# Side-chain swaps in a minibinder against a Kineosporia spherulation-specific family 4 protein

How does a pair of helices grip a surface made mostly of loops, where greasy, polar and charged groups lie close together? Covering a hydrophobic side chain is usually favorable, but covering a polar one strips away water that the binder must replace with a suitable partner. Our target, a spherulation-specific family 4 protein from Kineosporia, poses this problem with a site that mixes valine, leucine and tyrosine with asparagine, glutamine and aspartate.

The target sequence, which may be one domain of the protein: MSFRFRRPRLLGQAVPMYVHPVLGPDAWQALGQADLGQGFAVVNAANGPGTAADSVYEGALGALSAPVVGYADYAYGGRGLDLLLADLENWRRLYGITGLFLDQVTSHPQNPGAAADLIARLRDAGATRVIVNPGVEPAPMWCQVADVVVSFEGSWAAHQGYAPADWLREIPAERLCHLVHSVPSGVPGTEVAAQIMDTGAGIAGVSHEHLPNPWTGALLSSGRT

The starting design, a minibinder of 63 residues: SKEELIEILEFLDGVIFFLKFELKDAQKNGSDDGKKLAVILEELLKIVQEAFKEVLKEYEKEQ

Structure prediction before any mutation:
Amino acid sequence: MSFRFRRPRLLGQAVPMYVHPVLGPDAWQALGQADLGQGFAVVNAANGPGTAADSVYEGALGALSAPVVGYADYAYGGRGLDLLLADLENWRRLYGITGLFLDQVTSHPQNPGAAADLIARLRDAGATRVIVNPGVEPAPMWCQVADVVVSFEGSWAAHQGYAPADWLREIPAERLCHLVHSVPSGVPGTEVAAQIMDTGAGIAGVSHEHLPNPWTGALLSSGRT
Amino acid sequence: SKEELIEILEFLDGVIFFLKFELKDAQKNGSDDGKKLAVILEELLKIVQEAFKEVLKEYEKEQ
């Protein structure tokens, strides 16, 4: 067989931009120059969109050409459809953002059909992209209904023990994302990205920062190639 | 002064992230105590976020 092994670059970068533009102007400027591929930036103005526009956020968002999704807290099902619809409407109304990043998603919901219906209802209301973050191996339903699933969020140390279930290897790489923080300074971002790709995920967010906020807009240092 | 306002914004940002971190932990807990704590943390978070917005308005005026 004429198999040609190639090391493709990541399909995309996920960049949680959890620092205000006034406090992280260099990170926001770097994001404005970045090509995220099939990835996205996640913005979080007020644990979600808030109810009134932040003029500094408006200006910073207007300078981006990368795809942007707005943070919304699913809170393990504790925030129901009406609250998520309000977040979606406020992201659109205040900032023109129609993609959603649902955080604290229950990995294995008690009622998968209701969870799937919730996603369909968000799309009917205008969500142009829905990303869900259980941060661990999800129930397969999530990979059917979401555009992207964050199937791992954790430290680089924890990622050394990560092994995807067989069924995850059948999911298209562009639908799987890993968010890996606490990467030691001596480990290049390209090594982290390569390990993530070997698991079958095509979208990656990588940070050398630590908890409580490891997501300050870091870009993969050699993401050009 | 603009320098003092940035220092206040940085302080408030640190408090906001501390509260977000604790809120996520309380929500993950799911117990009655965790739910009660989550309500308190959400209210505190809103208060600090409003303070951040007010200081930001003053910062913008200094330009």

All structures here are computed, and the binding outcomes are judged from those models rather than measured. At each step a script makes a swap in the incumbent, the best design so far, and the variant is compared with it.

## Step 1: L9T

Leu9, in the binder's first helix, only grazes the target's Val22 and Leu23. The swap puts a smaller, polar threonine there.

L9T in the binder is expected to lower affinity for the target, and the incumbent stays. The variant cannot be placed on the target with confidence, so there are no new contacts to read. The leucine may help hold the binder's own helices together, a job for which threonine, with less hydrophobic surface and a weaker taste for helices, is poorly suited.

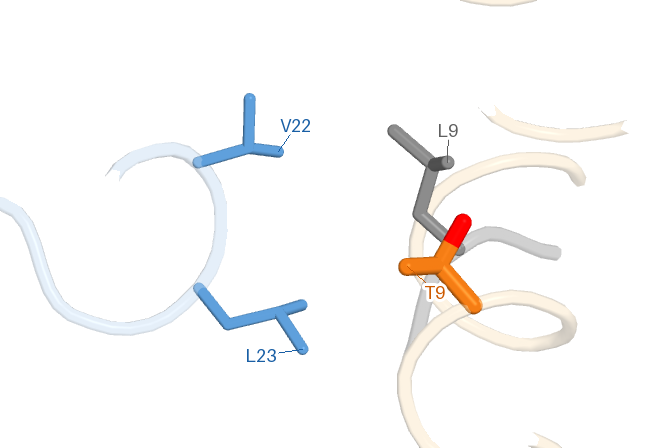
The L9T swap near target Val22 and Leu23, with the old side chain in gray, the new one in orange and target residues in blue. Dashes in these pictures mark polar contacts in a single prediction; only those that persist from model to model count as bonds in the text.

## Step 2: K53R

Lys53, in the binder's second helix, makes glancing contact with the target's Ala52. Arginine keeps the positive charge but spreads it over a flat guanidinium group.

Introducing K53R into the binder increases its predicted affinity, and the variant becomes the incumbent. Arg53 has no consistent contact with the target in this model, so the contacts do not explain the gain.

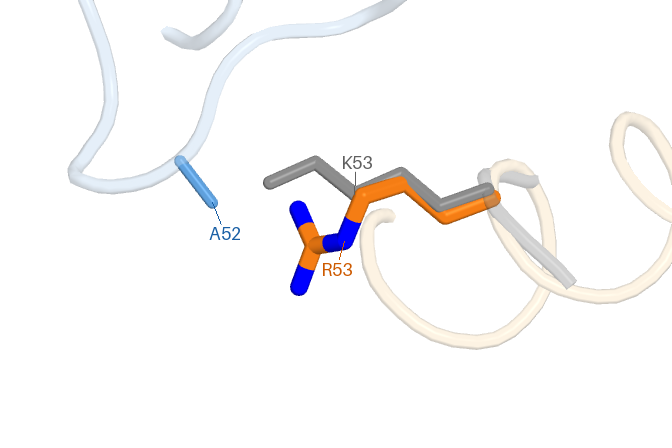
The K53R swap beside target Ala52.

## Step 3: E60L

The binder's Glu60, near the end of the second helix, hydrogen-bonds to the target's Ser55 and rests against its Val56. Leucine offers only hydrocarbon.

Variant E60L is predicted to be affinity-preserving, and the incumbent keeps Glu60. Leu60 still touches Val56 but cannot bond to Ser55. Perhaps that bond is worth little in competition with water, or better hydrophobic contact offsets its loss.

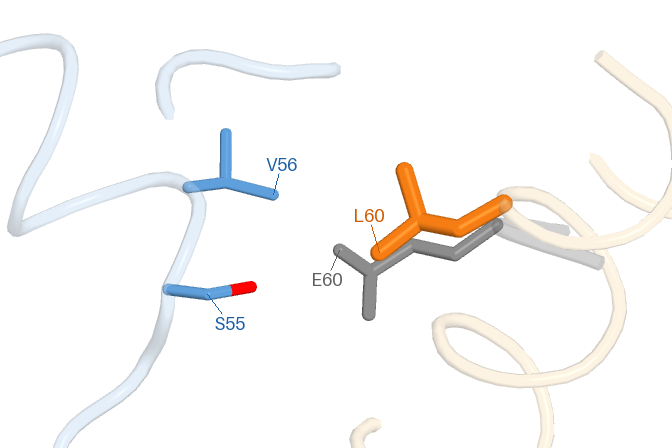
The E60L swap with target Ser55 and Val56.

## Step 4: F17D

Phe17, midway along the binder's first helix, lies against the target's Tyr18 and Asn213. The swap trades a large aromatic ring for a short acid.

The F17D variant probably binds the target better, according to the prediction, and takes over as incumbent. Asp17 touches Asn213 but no longer reaches Tyr18, while the binder's Phe21 regains a contact with target Leu211 that it had in the starting design. A small polar group may suit the asparagine's amide better than a ring does, and removing bulk may let the next turn of helix settle closer.

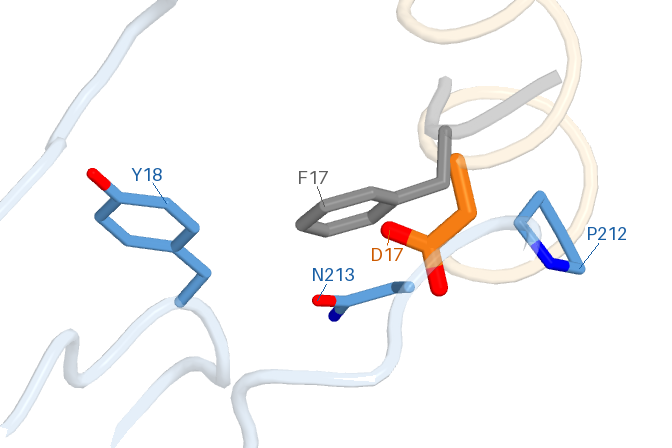
The F17D swap with target Tyr18, Pro212 and Asn213.

## Step 5: I6F

Ile6, early in the binder's first helix, just brushes the target's Val22 and Leu23. Phenylalanine is also hydrophobic and reaches farther.

I6F makes no real difference to predicted binding, so Ile6 stays. Phe6 does make fuller contact with target Leu23, but a contact at the rim of the interface apparently adds little.

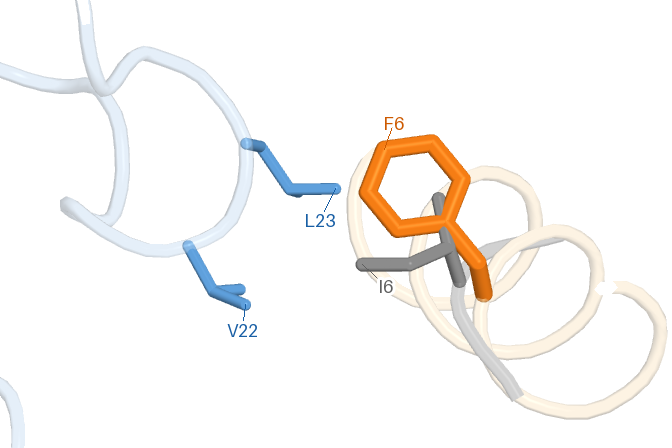
The I6F swap near target Val22 and Leu23.

## Step 6: E60L with Asp17 in place

Leucine is tried at binder position 60 again, now in an incumbent that carries F17D. Glu60 still bonds to the target's Ser55 and touches its Val56.

E60L in this binder is expected to leave affinity intact, and it is not adopted. Leu60 keeps the Val56 contact and gives up the hydrogen bond, while the binder's Ile6 comes to rest on target Leu23. The same result in a different background suggests that the bond to Ser55 is dispensable.

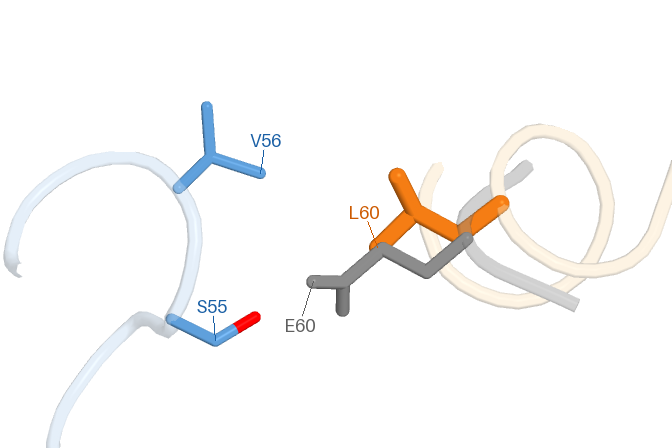
The E60L swap in the Asp17 background, with target Ser55 and Val56.

## Step 7: Q27R

Gln27, at the far end of the binder's first helix, hydrogen-bonds to the target's Gln104. Arginine is longer and positively charged.

Introducing Q27R raises the binder's predicted affinity, and this variant is the new incumbent. Arg27 keeps the bond to Gln104, forms a salt bridge with target Asp73, and lies along target Ala75 and Tyr76. The gain plausibly draws on the whole side chain, since arginine can cover nonpolar surface while delivering charge and hydrogen-bond donors at its tip.

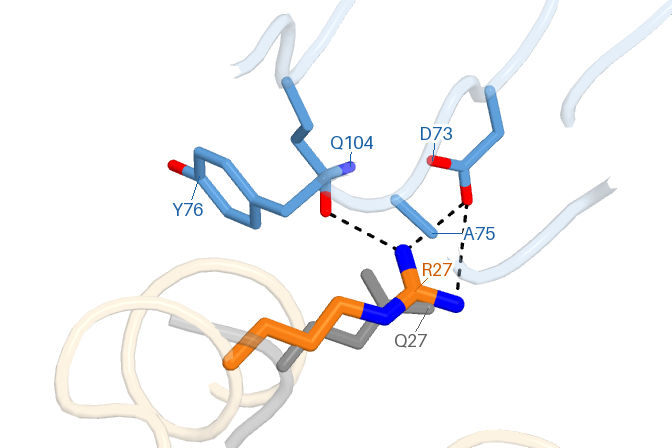
The Q27R swap with target Asp73, Ala75, Tyr76 and Gln104.

## Step 8: F52Y

The binder's Phe52, in the second helix, sits against the target's His20 and Leu23. Tyrosine adds a hydroxyl to the ring.

Variant F52Y is predicted to be affinity-lowering, so Phe52 remains. Tyr52 touches the same target residues, and the contacts alone do not account for the loss. One possibility is that the hydroxyl crowds its neighbors or is shielded from water without finding a partner.

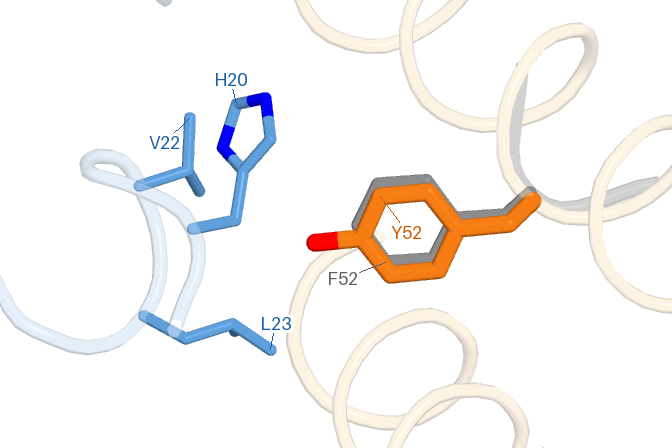
The F52Y swap with target His20, Val22 and Leu23.

## Step 9: F21Y

Phe21, in the binder's first helix, covers the target's Leu211 and Pro212. It too receives a hydroxyl.

The F21Y variant is predicted to bind about equally well, and the incumbent stands. Tyr21 keeps the contacts with Leu211 and Pro212, though the binder's Lys28 loses touch with target Tyr76. The ring probably does the work here, with room for the hydroxyl to stay in water. Comparison with position 52 shows how much the same chemical change depends on its surroundings.

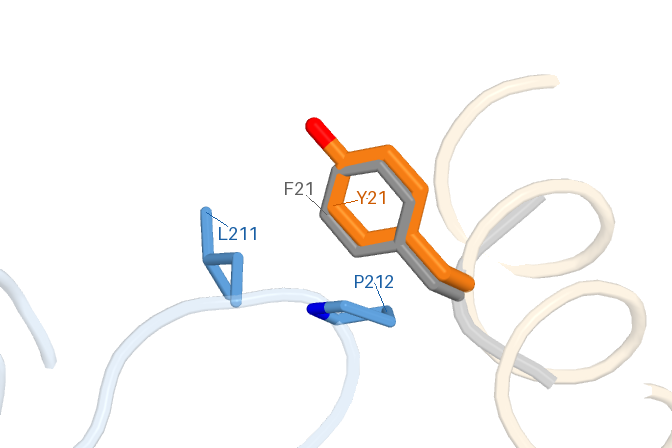
The F21Y swap with target Leu211 and Pro212.

## Step 10: E10K

Glu10, in the binder's first helix, only skims the target's Leu23. Lysine reverses its charge.

E10K leaves predicted binding much as it was, and Glu10 is retained. Lys10 is just as loosely associated with Leu23. With no charged target partner in contact, the sign of the charge seems to matter little.

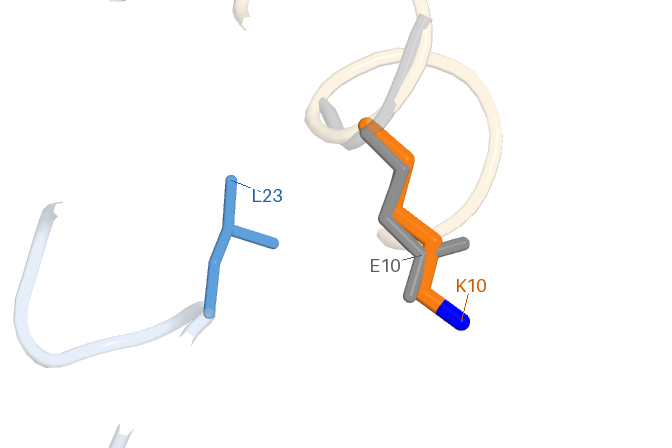
The E10K swap near target Leu23.

## Step 11: L56M

The binder's Leu56, in the second helix, nestles among the target's His20, Val22 and Val56. Methionine is similar in size but unbranched and more flexible.

L56M in the binder is expected to leave affinity intact, and the incumbent is unchanged. Met56 meets the same target residues, which suggests that this spot accepts a medium-sized hydrophobic side chain without insisting on leucine's shape.

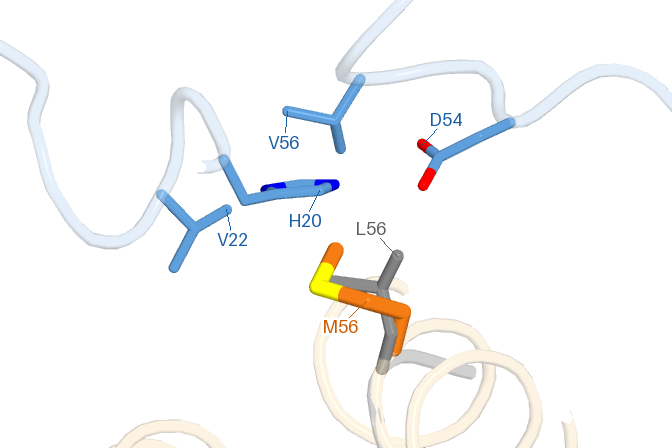
The L56M swap with target His20, Val22, Asp54 and Val56.

## Step 12: R27S

The binder's Arg27 pairs with the target's Asp73, bonds to its Gln104 and lies along its Ala75 and Tyr76. Serine is short and neutral.

Introducing R27S decreases predicted affinity, so Arg27 stays. Ser27 has neither the salt bridge nor the hydrogen bond, and it scarcely reaches Ala75, Tyr76 and Gln104. Charge and length disappear together, so this swap cannot tell us which matters more.

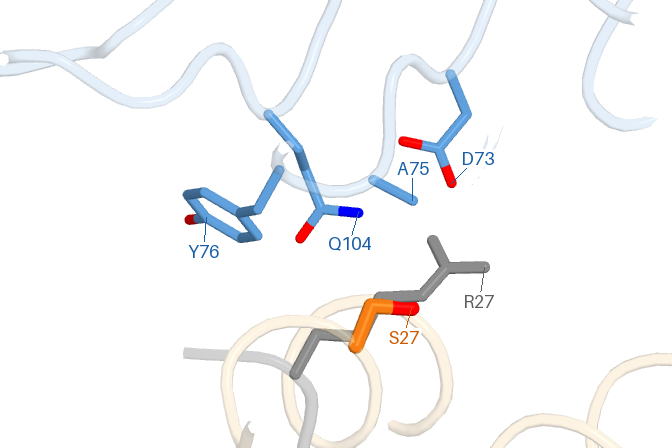
The R27S swap with target Asp73, Ala75, Tyr76 and Gln104.

## Step 13: R27N

The binder's Arg27, with the same links to target Asp73, Ala75, Tyr76 and Gln104, is now replaced by asparagine, a neutral amide somewhat larger than serine.

Variant R27N is predicted to be affinity-lowering, and the incumbent keeps its arginine. Asn27 rests on Ala75 and Tyr76 but bonds to neither Asp73 nor Gln104. Touching that surface is apparently not enough. Glutamine, serine and asparagine all lack the salt bridge and all fare worse than arginine, which points to the value of reaching Asp73 with a positive charge.

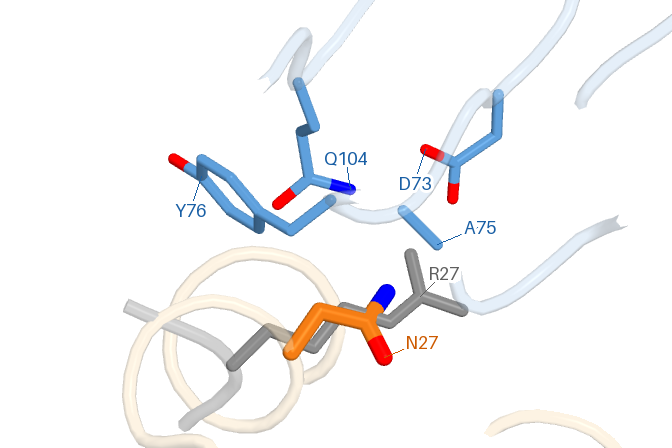
The R27N swap with target Asp73, Ala75, Tyr76 and Gln104.

## Step 14: L9Y

We return to the binder's Leu9 and its light contact with target Val22 and Leu23. The replacement is now a bulky tyrosine.

The L9Y variant is predicted to bind much worse, and Leu9 is kept. As with threonine, the modelling finds no reliable placement on the target. Since both a smaller and a larger hydroxyl-bearing residue lose ground, leucine's size and nonpolar character may be needed to shape the binder itself. Its sparse target contacts cannot explain so large an effect.

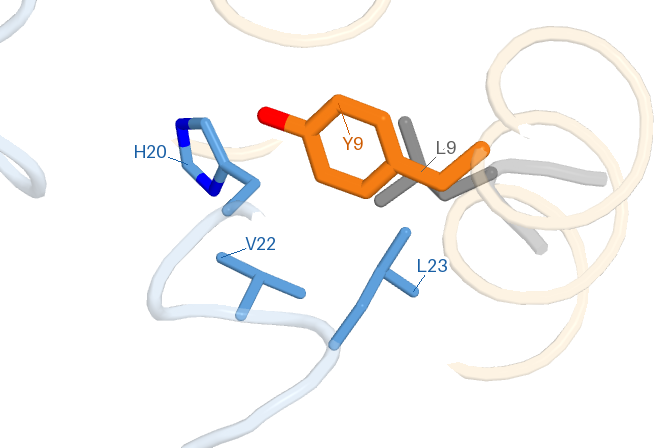
The L9Y swap near target His20, Val22 and Leu23.

## Step 15: K28R

Lys28, at the end of the binder's first helix, leans on the target's Tyr76. Arginine preserves the charge and enlarges the head group.

K28R makes predicted binding no different, so Lys28 stays. Arg28 leans on Tyr76 as well and finds no acidic partner on the target, which may be why the guanidinium brings no advantage here.

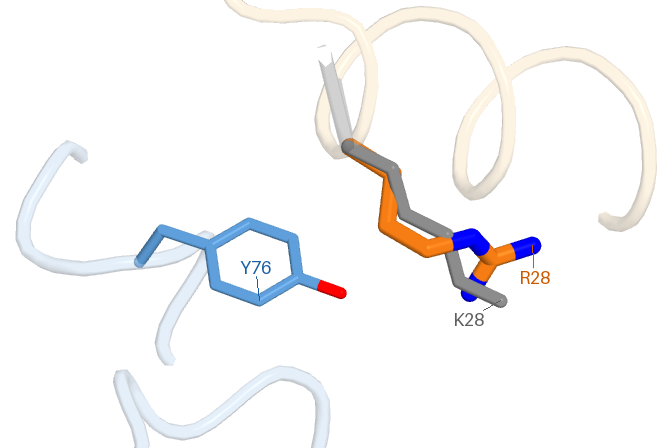
The K28R swap beside target Tyr76.

## Step 16: Q49L

The binder's Gln49, in the second helix, sits against the target's Ala46. Leucine replaces its amide with branched hydrocarbon.

Q49L in the binder is expected to raise affinity, and the variant becomes the incumbent. Leu49 also sits on Ala46. Elsewhere, the binder's Asp17 gains a hydrogen bond to target Asn213, and its Lys28 loses contact with target Tyr76. An alanine methyl group cannot hydrogen-bond to an amide, so leucine is likely the better match, although the shift at Asp17 may also contribute.

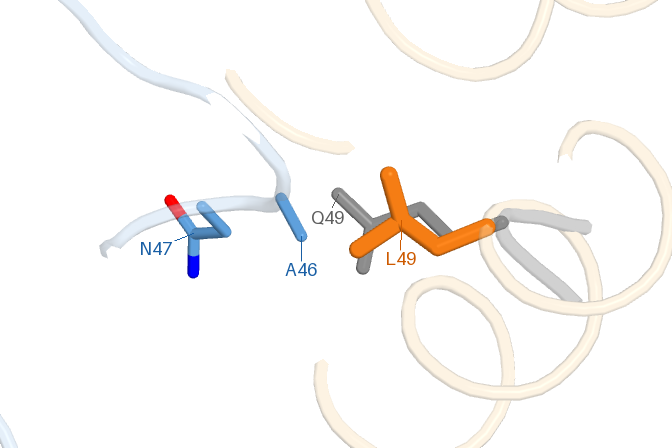
The Q49L swap with target Ala46 and Asn47.

## The final design

The best design carries K53R, F17D, Q27R and Q49L: SKEELIEILEFLDGVIDFLKFELKDARKNGSDDGKKLAVILEELLKIVLEAFREVLKEYEKEQ

It is predicted to bind far better than the starting design, and its interface is modelled with confidence. The binder's Arg53 now hydrogen-bonds to the backbone of target Ala52, a possible rationale for K53R that was not visible when the swap was made. The binder's Lys24 still touches target Gln104 but no longer has its original salt bridge with target Asp103.

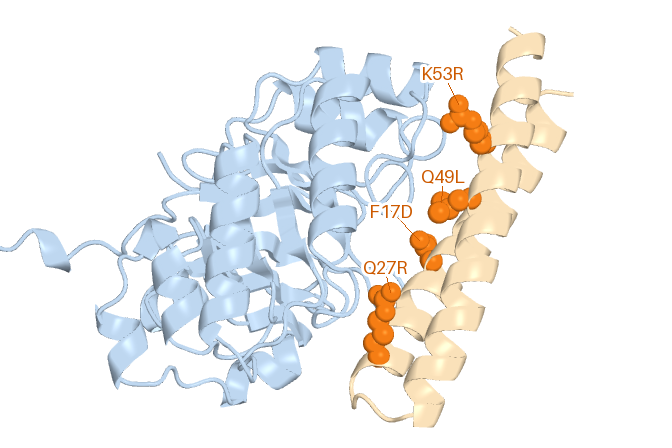
The whole final complex, with the target in pale blue, the binder in pale orange and the side chains that differ from the start as orange spheres.

## What this target wants from a binder

The predictions favor hydrophobic side chains along the binder's second helix: phenylalanine at 52 against target His20 and Leu23, leucine or methionine at 56 against target His20, Val22 and Val56, and leucine at 49 over target Ala46. On the first helix, they favor a long positive side chain at 27 that reaches target Asp73 and Gln104, and aspartate over phenylalanine at 17 beside target Asn213. Either phenylalanine or tyrosine serves at 21, over target Leu211 and Pro212, and arginine is preferred to lysine at 53.

Binder positions 6, 10, 28 and 60 tolerate the swaps tried without a predicted gain. Binder residues Asp13, Lys20, Lys24, Leu45 and Tyr59 also contact the target, but their preferences are untested. The predictions argue against a hydroxyl on the ring at 52, short neutral residues at 27, and threonine or especially tyrosine in place of the binder's Leu9, which seems to matter even though it hardly meets the target.